Q: The target is 4-dimethylallyltryptophan N-methyltransferase from an Acidobacteriota bacterium, possibly just one domain of it, and the binder is a 64-residue minibinder.
Target sequence: MISRAAVALPAYTEEVVHGLTSRPKTLPCKLLYDDHGSQLFEEITRLPEYYLTRTELGILQDYARNIVQAAGSPVSIVELGAGTATKTGTLLRAFARRQMRVKYFPVDISSGALGDAKERIKEECAKVIIHPVVADFGDGFHFLREIPGRKVVLYLGSSIGNFEWNDATAMLRRVRDQLTDGDALLLGTDMVKAPEILVPAYDDAQGVTEEFSKNILVRLNRELDANFDLDSFRHIAEWSPSQSRMEIFLQSLWPQTATLRTPRLTIQFRQGERIHTENSHKYTLEMIERMLCVSGFKLENTWFDAQKWFALNLARVQAD
Starting binder sequence: DEDPMDEGERERLRERYRRRRRFRRFLRAFRRFMDRAEKRGDDPDDLKILYYFYFRSARAYRRI

Folding the sequences together gives this model.
């Protein structure tokens, strides 16, 4: 018996091979988030150019009471992709003023991130009972049926923008199918705005985002025994008006060849050839309302920051 | 069927990248200064001036 069969390639291997042999070349954006990539993303959220995180927090701070009033009480709060729950405390405290106890269900694939979230909320919100849920959204949202009573589901950070339209609406429909009348969604969406604001948010002058973007190549070098020369690629962030999205690429500076050893693959790059690594869709209110409508929600309220750069959108389950 | 890029062109691109890296070190030091000023609770009007210069420098970086 040959024990080599027990050495498994990473689960993402087929996607990488497919993307790097396609025209145009792609890599799956989920690869950005190994331990180092997640640390770099935390740094990104604190950059002056990266307005999204602090703008969303400002809306939560300014409108928490209005959001609670519109959502209703009593409710349980479920946060999809909660991570370390950096923005949620203000809203949880506002719900706690309207109900004796607030049950909070932070959902993330990372149990480590959920541990950090639990610690943060314990420090910030005395009347909150925390029930972490380790879940992969690819496995569905059936855990929502196990949560009794009326629910408000949070999906913050404009993470919805990383999905193509059909994938975004399918995901939201899958969430909606686990909810009942009176349940609501609070969706964070980054709005369309001038490229002079959008582009620097994804290509900061300190180069933190470039390091984050190139980390996908570091990961392939480590995990697939590749030989990418990081200095021969540059990070590109571009606004696509027709697709209403930021598009992120790694661009080869000159003609070159890279190889994977595991599995064996030779990849040729022309000068200036790009690997498409990530999208972040930006929304108008009309797009948001349409996305929610086709997903089985009725938009009830939208709150903006003063410059209308970001929105929090409350939507109610639409009866079939 | 692309002509190979000559080595002089490669070196010019490498030098531009090195200049951008040096400018990044400056911006990171400036950001750390801004962070200390915020933690000290410096005057909000002074902090606005620091953010103005940060973004002015960031725009200059993008021209490199």
């Amino acid at each position: 018996m040959i024990s080599r069969a027990a050495v498994a390639l990473p689960a993402y291997t087929e996607e990488v091979v497919h993307g790097l042999t396609s025209r145009p070349k792609t890599l799956p954006c989920k690869l950005l988030y190994d331990d180092h990539g997640s640390q770099l993303f935390e740094e990104i959220t604190r950059l002056p150019e990266y307005y999204l995180t602090r703008t969303e927090l400002g809306i939560l701070q300014d409108y928490a009471r209005n959001i609670v009033q519109a959502a209703g009480s009593p409710v349980s709060i479920v946060e999809l992709g909660a991570g370390t729950a950096t923005k949620t405390g203000t809203l949880l405290r506002a719900f706690a003023r309207r109900q004796m106890r607030v049950k909070y269900f932070p959902v993330d694939i990372s149990s480590g991130a959920l541990g950090d979230a639990k610690e943060r909320i314990k420090e910030e919100c005395a009347k909150v009972i925390i029930h972490p849920v380790v879940a992969d959204f690819g496995d569905g949202f059936h855990f929502l049926r196990e949560i009794p009573g009326r629910k408000v589901v949070l999906y913050l950070g404009s993470s919805i923008g990383n999905f193509e339209w059909n994938d975004a609406t399918a995901m939201l429909r899958r969430v909606r199918d686990q909810l009942t009348d009176g349940d609501a969604l609070l969706l964070g969406t980054d709005m369309v705005k001038a490229p002079e604001i959008l582009v620097p948010a994804y290509d900061d002058a300190q180069g933190v985002t470039e390091e984050f973007s190139k980390n996908i190549l570091v990961r392939l070098n480590r995990e697939l025994d590749a030989n990418f020369d990081l200095d021969s690629f540059r990070h590109i962030a571009e606004w696509s008006p027709s697709q209403s999205r930021m598009e992120i690429f790694l661009q080869s500076l000159w003609p070159q060849t890279a190889t994977l050893r595991t599995p064996r693959l030779t990849i040729q790059f022309r000068q200036g050839e790009r690997i498409h690594t990530e999208n972040s869709h930006k929304y108008t209110l009309e797009m948001i309302e349409r996305m929610l409508c086709v997903s089985g929600f009725k938009l009830e309220n939208t709150w903006f920051d003063a410059q209308k750069w970001f929105a929090l959108n409350l939507a109610r389950v639409q009866a079939d | 069927d692309e002509d190979p890029m000559d080595e002089g062109e490669r070196e010019r691109l490498r030098e531009r990248y090195r200049r951008r890296r040096r400018f990044r070190r400056f911006l990171r030091a400036f950001r750390r200064f801004m962070d200390r000023a915020e933690k000290r609770g410096d005057d909000p009007d002074d902090l606005k001036i620091l953010y103005y210069f940060y973004f002015r420098s960031a725009r200059a970086y993008r021209r490199i």
Structures and outcomes alike are computed: they reflect how good the interface is predicted to look, and no experiment stands behind them. If we introduced R10F in the binder's first helix, should we expect the binder to improve?

A: No, expect a steep decline. In the starting design, R10 lies against the target's W254. With F10 the model no longer settles on a trustworthy pose, so the old contact can't be counted on. Arginine is long and positively charged, which suits the face of a tryptophan. Phenylalanine keeps the bulk but loses the charge, and that may be the problem.

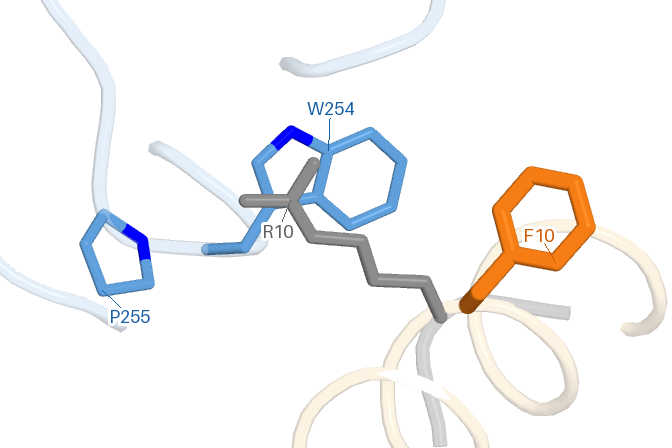
Close-up of R10F laid onto the earlier design's pose, near target residues W254 and P255, with the old side chain gray, the new one orange and the target blue. Dashes in these pictures mark polar contacts in a single prediction; the text goes by what most predictions agree on, which may be fewer bonds.

Q: Is predicted binding impaired by R10N, a small polar residue at the same position?

A: Yes, impaired, though the predicted drop is plain rather than steep. N10 still rests on the target's W254, so the contact survives in name. Asparagine is much shorter than arginine and has no charge, so it probably covers the ring less well.

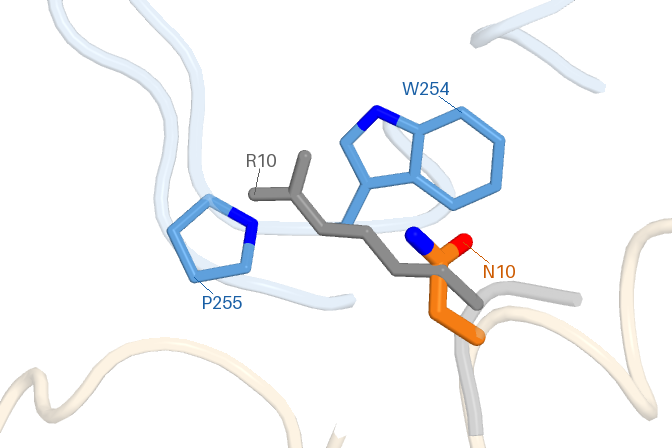
Close-up of R10N beside target residues W254 and P255.

Q: Judge the M5N mutant, in the loop ahead of the first helix: does predicted binding to the target drop?

A: Yes, it drops. M5 sits against Q271 of the target in the best design so far, and with N5 the predicted pose becomes unreliable. Methionine is flexible and greasy; asparagine is shorter and prefers water. The likely loss is nonpolar cover at this edge of the interface.

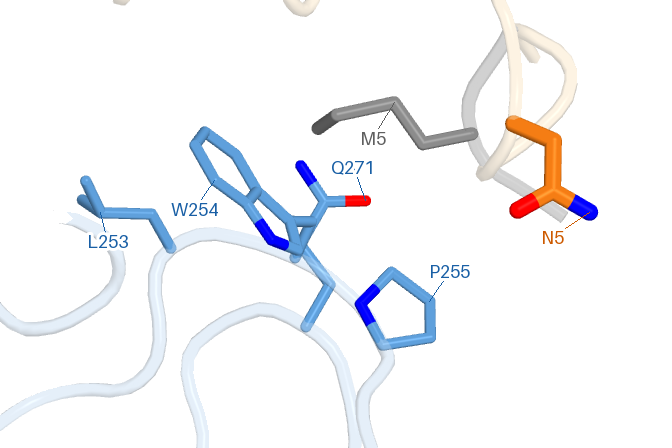
Close-up of M5N with target residues L253, W254, P255 and Q271.

Q: I'd like to know whether Y51F, in the second helix, loses or gains predicted affinity relative to the best design so far.

A: It loses, and by a large margin. Y51 touches the target's P48, and the model finds no dependable placement once it becomes F51. The mutation removes only a hydroxyl group, so that group seems to matter. The contacts don't say how, since they show no hydrogen bond from Y51 to the target.

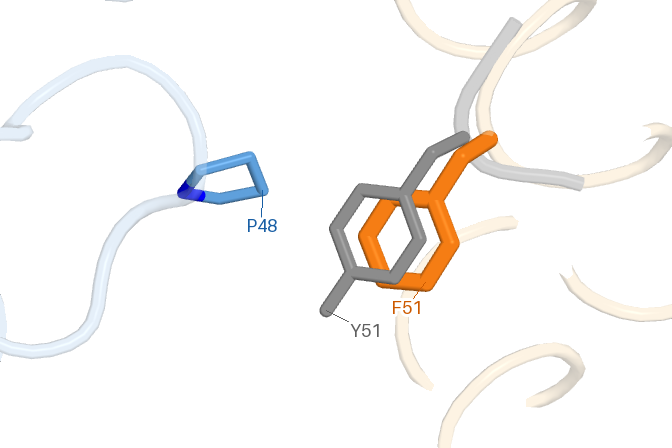
Close-up of Y51F at target residue P48.

Q: How would you describe the impact of R28W on predicted binding? R28 is in the first helix.

A: Strongly negative, most likely. R28 lies on the target's Q206 and its side chain hydrogen-bonds to that residue's backbone. With W28 the predicted pose falls apart. Tryptophan is bulky, uncharged and a poorer hydrogen-bonding partner, so it probably can't stand in for arginine here.

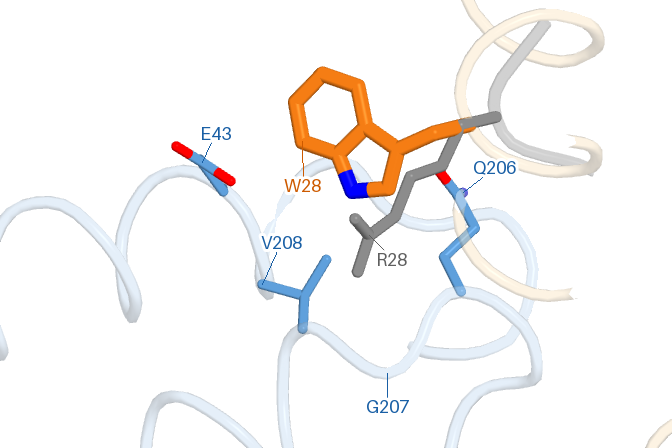
Close-up of R28W with target residues E43, Q206, G207 and V208.

Q: Is F55I, in the second helix, likely to be harmful to binding?

A: Yes, likely harmful. F55 covers P48 and E49 of the target, while I55 only grazes P48. The neighboring binder residue Y54 also loses its hydrogen bond to E49. Isoleucine is greasy but smaller and not flat, so it probably fills this spot less completely than the aromatic ring.

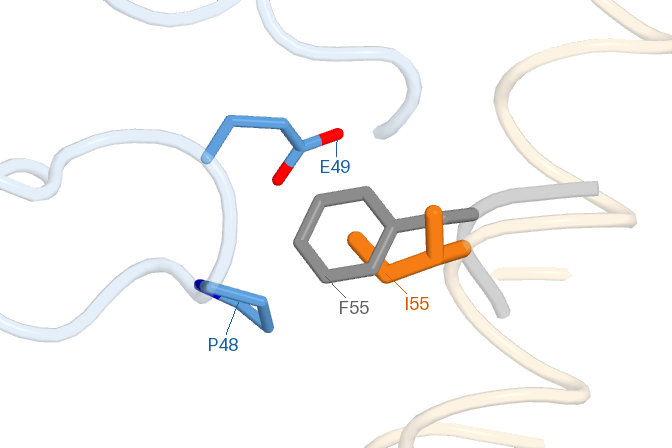
Close-up of F55I with target residues P48 and E49.

Q: If we introduced Y61Q near the end of the second helix, should we expect the binder to improve?

A: No, expect a decline. Y61 rests on the target's A205, and Q61 scarcely reaches it. Nearby, binder R62 loses its salt bridge with D203, while binder R20 picks up one with E210. That gain doesn't make up the difference in the prediction. Glutamine offers less nonpolar surface to an alanine than tyrosine does.

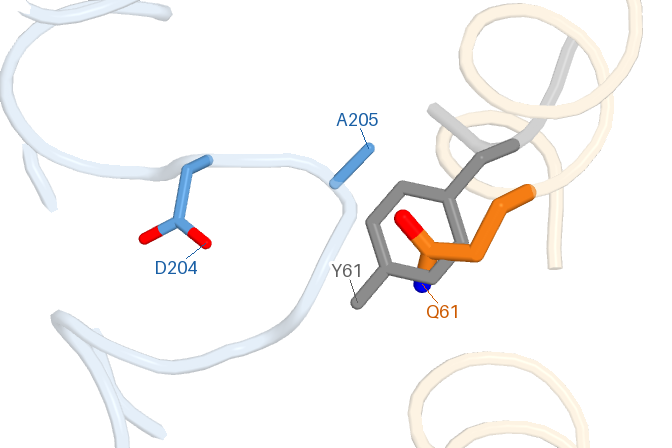
Close-up of Y61Q with target residues D204 and A205.

Q: Is predicted binding impaired by R24Y, in the middle of the first helix?

A: Not at all; it's enhanced, and R24Y is carried forward. R24 touches Q206 and G207 and forms a salt bridge with the target's E210. Y24 keeps those two neighbors, adds A205, and swaps the salt bridge for a hydrogen bond to E210. An uncharged side chain that can still hydrogen-bond with E210 may suit this spot better than a full charge.

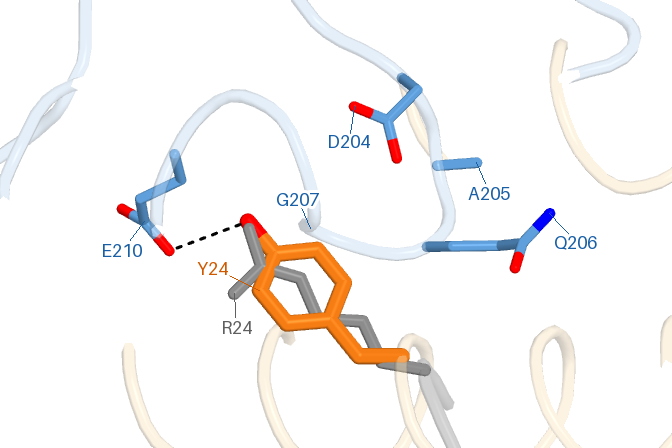
Close-up of R24Y with target residues D204, A205, Q206, G207 and E210.

Q: With Y24 in place, judge the R20D mutant: does predicted binding drop?

A: Yes, it drops sharply. R20 sits close to R234 of the target, two positive charges side by side. An aspartate there might look like a remedy, yet the model loses confidence in the pose. The contacts don't explain this, so simple charge matching with R234 is not a safe guide at this position.

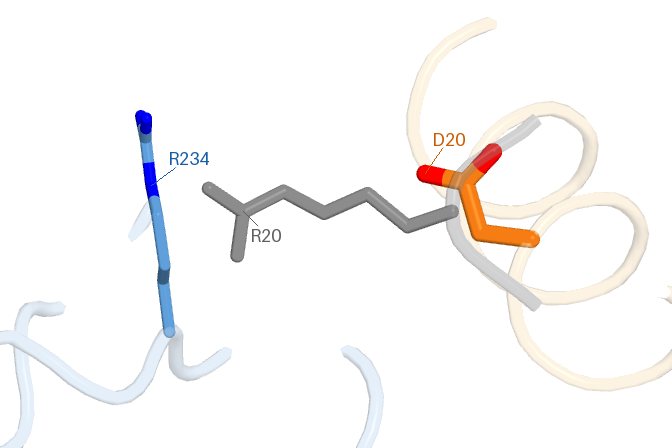
Close-up of R20D near target residue R234.

Q: Does the R16Y mutant lose or gain predicted affinity relative to the best design so far? R16 is in the first helix too.

A: It loses a great deal. R16 is another positive charge near the target's R234, and Y16 takes that charge away, but no reliable pose results. The bulky, rigid ring may simply fit poorly here.

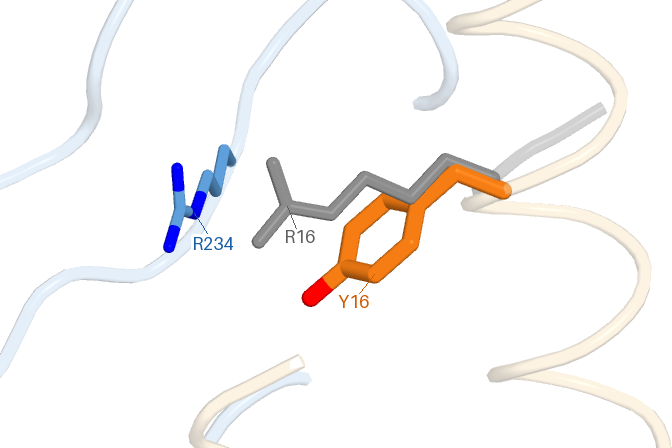
Close-up of R16Y laid onto the earlier design's pose, near target residue R234.

Q: How would you describe the impact of F23I, also in the first helix, on predicted binding?

A: Negative, most likely. F23 makes only marginal contact with the target's A205, and I23 has no lasting contact at all. So little is lost at the interface that the contacts hardly account for the decline. The smaller side chain may matter within the binder itself, but that is a guess.

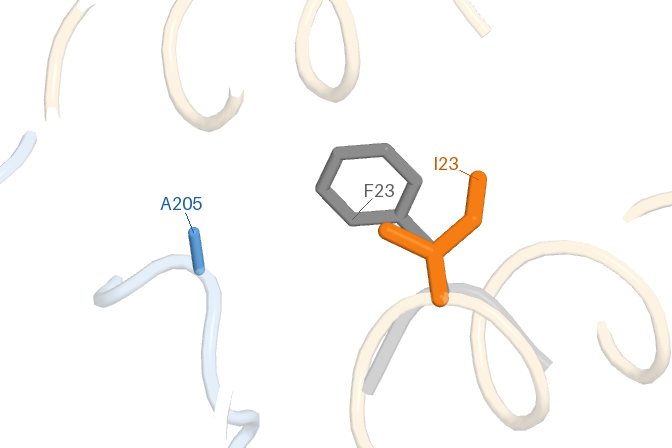
Close-up of F23I near target residue A205.

Q: Is R62K, in the second helix, likely to be harmful?

A: Yes, likely very harmful. The side chain of R62 forms a salt bridge with the target's D203 and also hydrogen-bonds to its backbone. K62 keeps the positive charge, yet the pose is no longer convincing. Lysine has fewer groups for hydrogen bonding, so it may not manage both interactions at once.

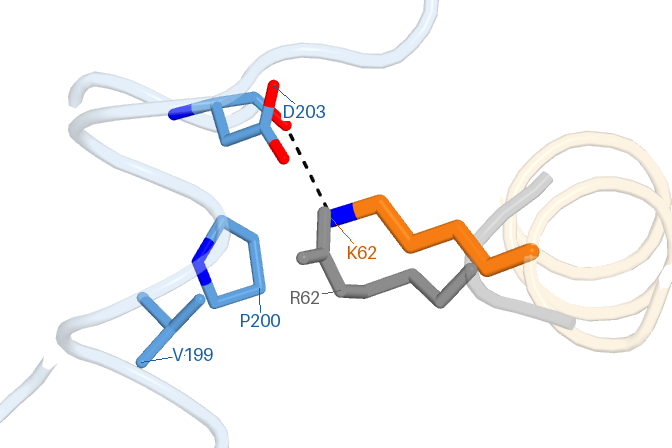
Close-up of R62K with target residues V199, P200 and D203.

Q: If we introduced R16Q, should we expect the binder to improve?

A: Yes, improvement is expected, and R16Q joins Y24 in the best design so far. R16 is the positive charge near the target's R234; Q16 makes no lasting contact with the target. The benefit may therefore come from removing a repulsion, using a flexible polar side chain without the bulk of tyrosine.

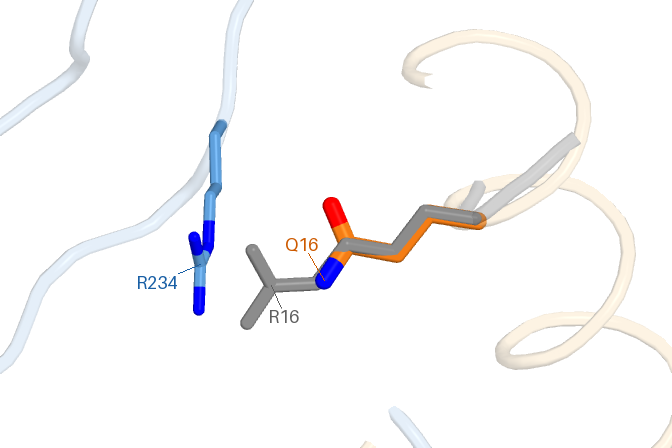
Close-up of R16Q near target residue R234.

Q: Is predicted binding impaired by Y24Q, which changes position 24 again?

A: No, it's enhanced again, and Q24 replaces Y24 in the best design so far. Q24 still touches Q206 and G207 and keeps the hydrogen bond to the target's E210. It gives up A205, and binder Y61 loses a hydrogen bond to D203. Fewer contacts with a better prediction is something the contacts don't explain, though Q24 does remain uncharged and able to hydrogen-bond with E210.

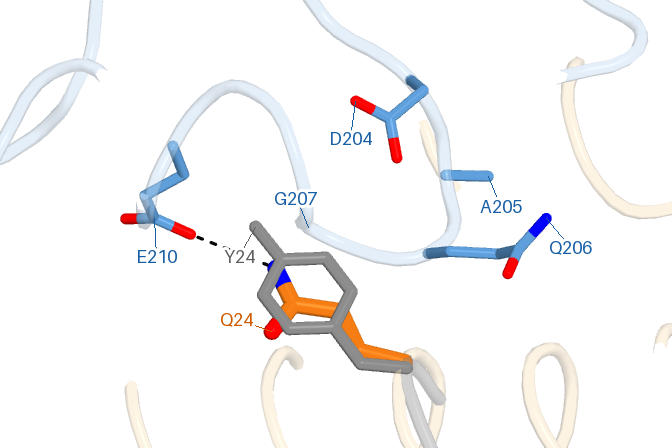
Close-up of Y24Q with target residues D204, A205, Q206, G207 and E210.

Q: Judge the R62M mutant: does predicted binding to the target drop?

A: Yes, it drops. R62's salt bridge and backbone hydrogen bond to D203 both disappear. M62 lies on the target's A205 instead, while binder Y61 loses its own contact there. Methionine has no charge to offer D203, and the new greasy contact doesn't seem to compensate.

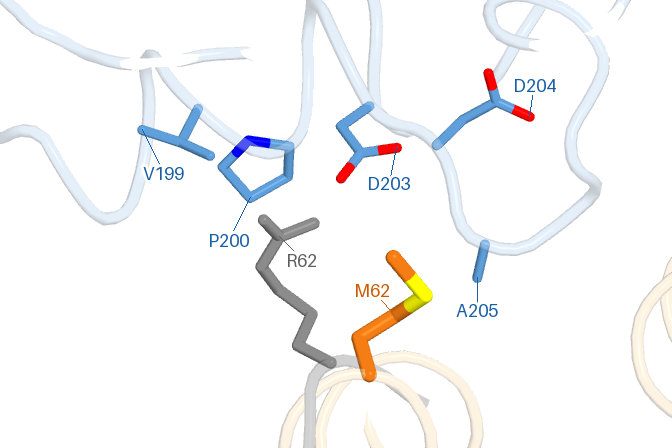
Close-up of R62M with target residues V199, P200, D203, D204 and A205.

Q: Which design comes out best overall?

A: The one carrying R16Q and R24Q, the latter reached by way of tyrosine. It is predicted to be far better than the starting design, with a confident modelled interface.
Final binder sequence: DEDPMDEGERERLREQYRRRRRFQRFLRAFRRFMDRAEKRGDDPDDLKILYYFYFRSARAYRRI

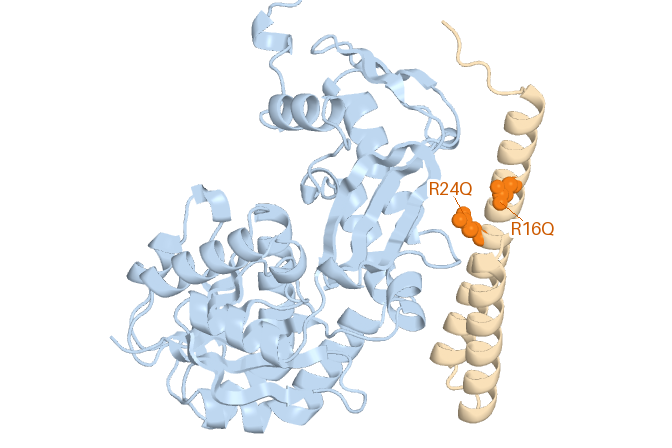
The whole final complex, with the target pale blue, the binder pale orange and the side chains that differ from the start shown as orange spheres.

Q: So what does this target want from a binder?

A: The predictions favor a long, positively charged arginine at position 10 against W254, and a greasy methionine at position 5 by Q271. Around P48 and E49 they favor aromatics: tyrosine at 51, hydroxyl included, and phenylalanine at 55. Tyrosine at 61 suits A205 better than glutamine.

Arginine is worth keeping at 28, for the backbone of Q206, and at 62, for D203; at 62 neither lysine's charge nor methionine's greasiness is enough. At 24, facing E210, an uncharged side chain that can hydrogen-bond is preferred, with glutamine ahead of tyrosine and both ahead of arginine.

Near R234, avoid treating charge as the whole story. Position 16 favors glutamine over arginine but rejects tyrosine, and position 20 rejects aspartate for reasons the contacts leave open. Phenylalanine at 23 is also best left alone, though it hardly touches the target.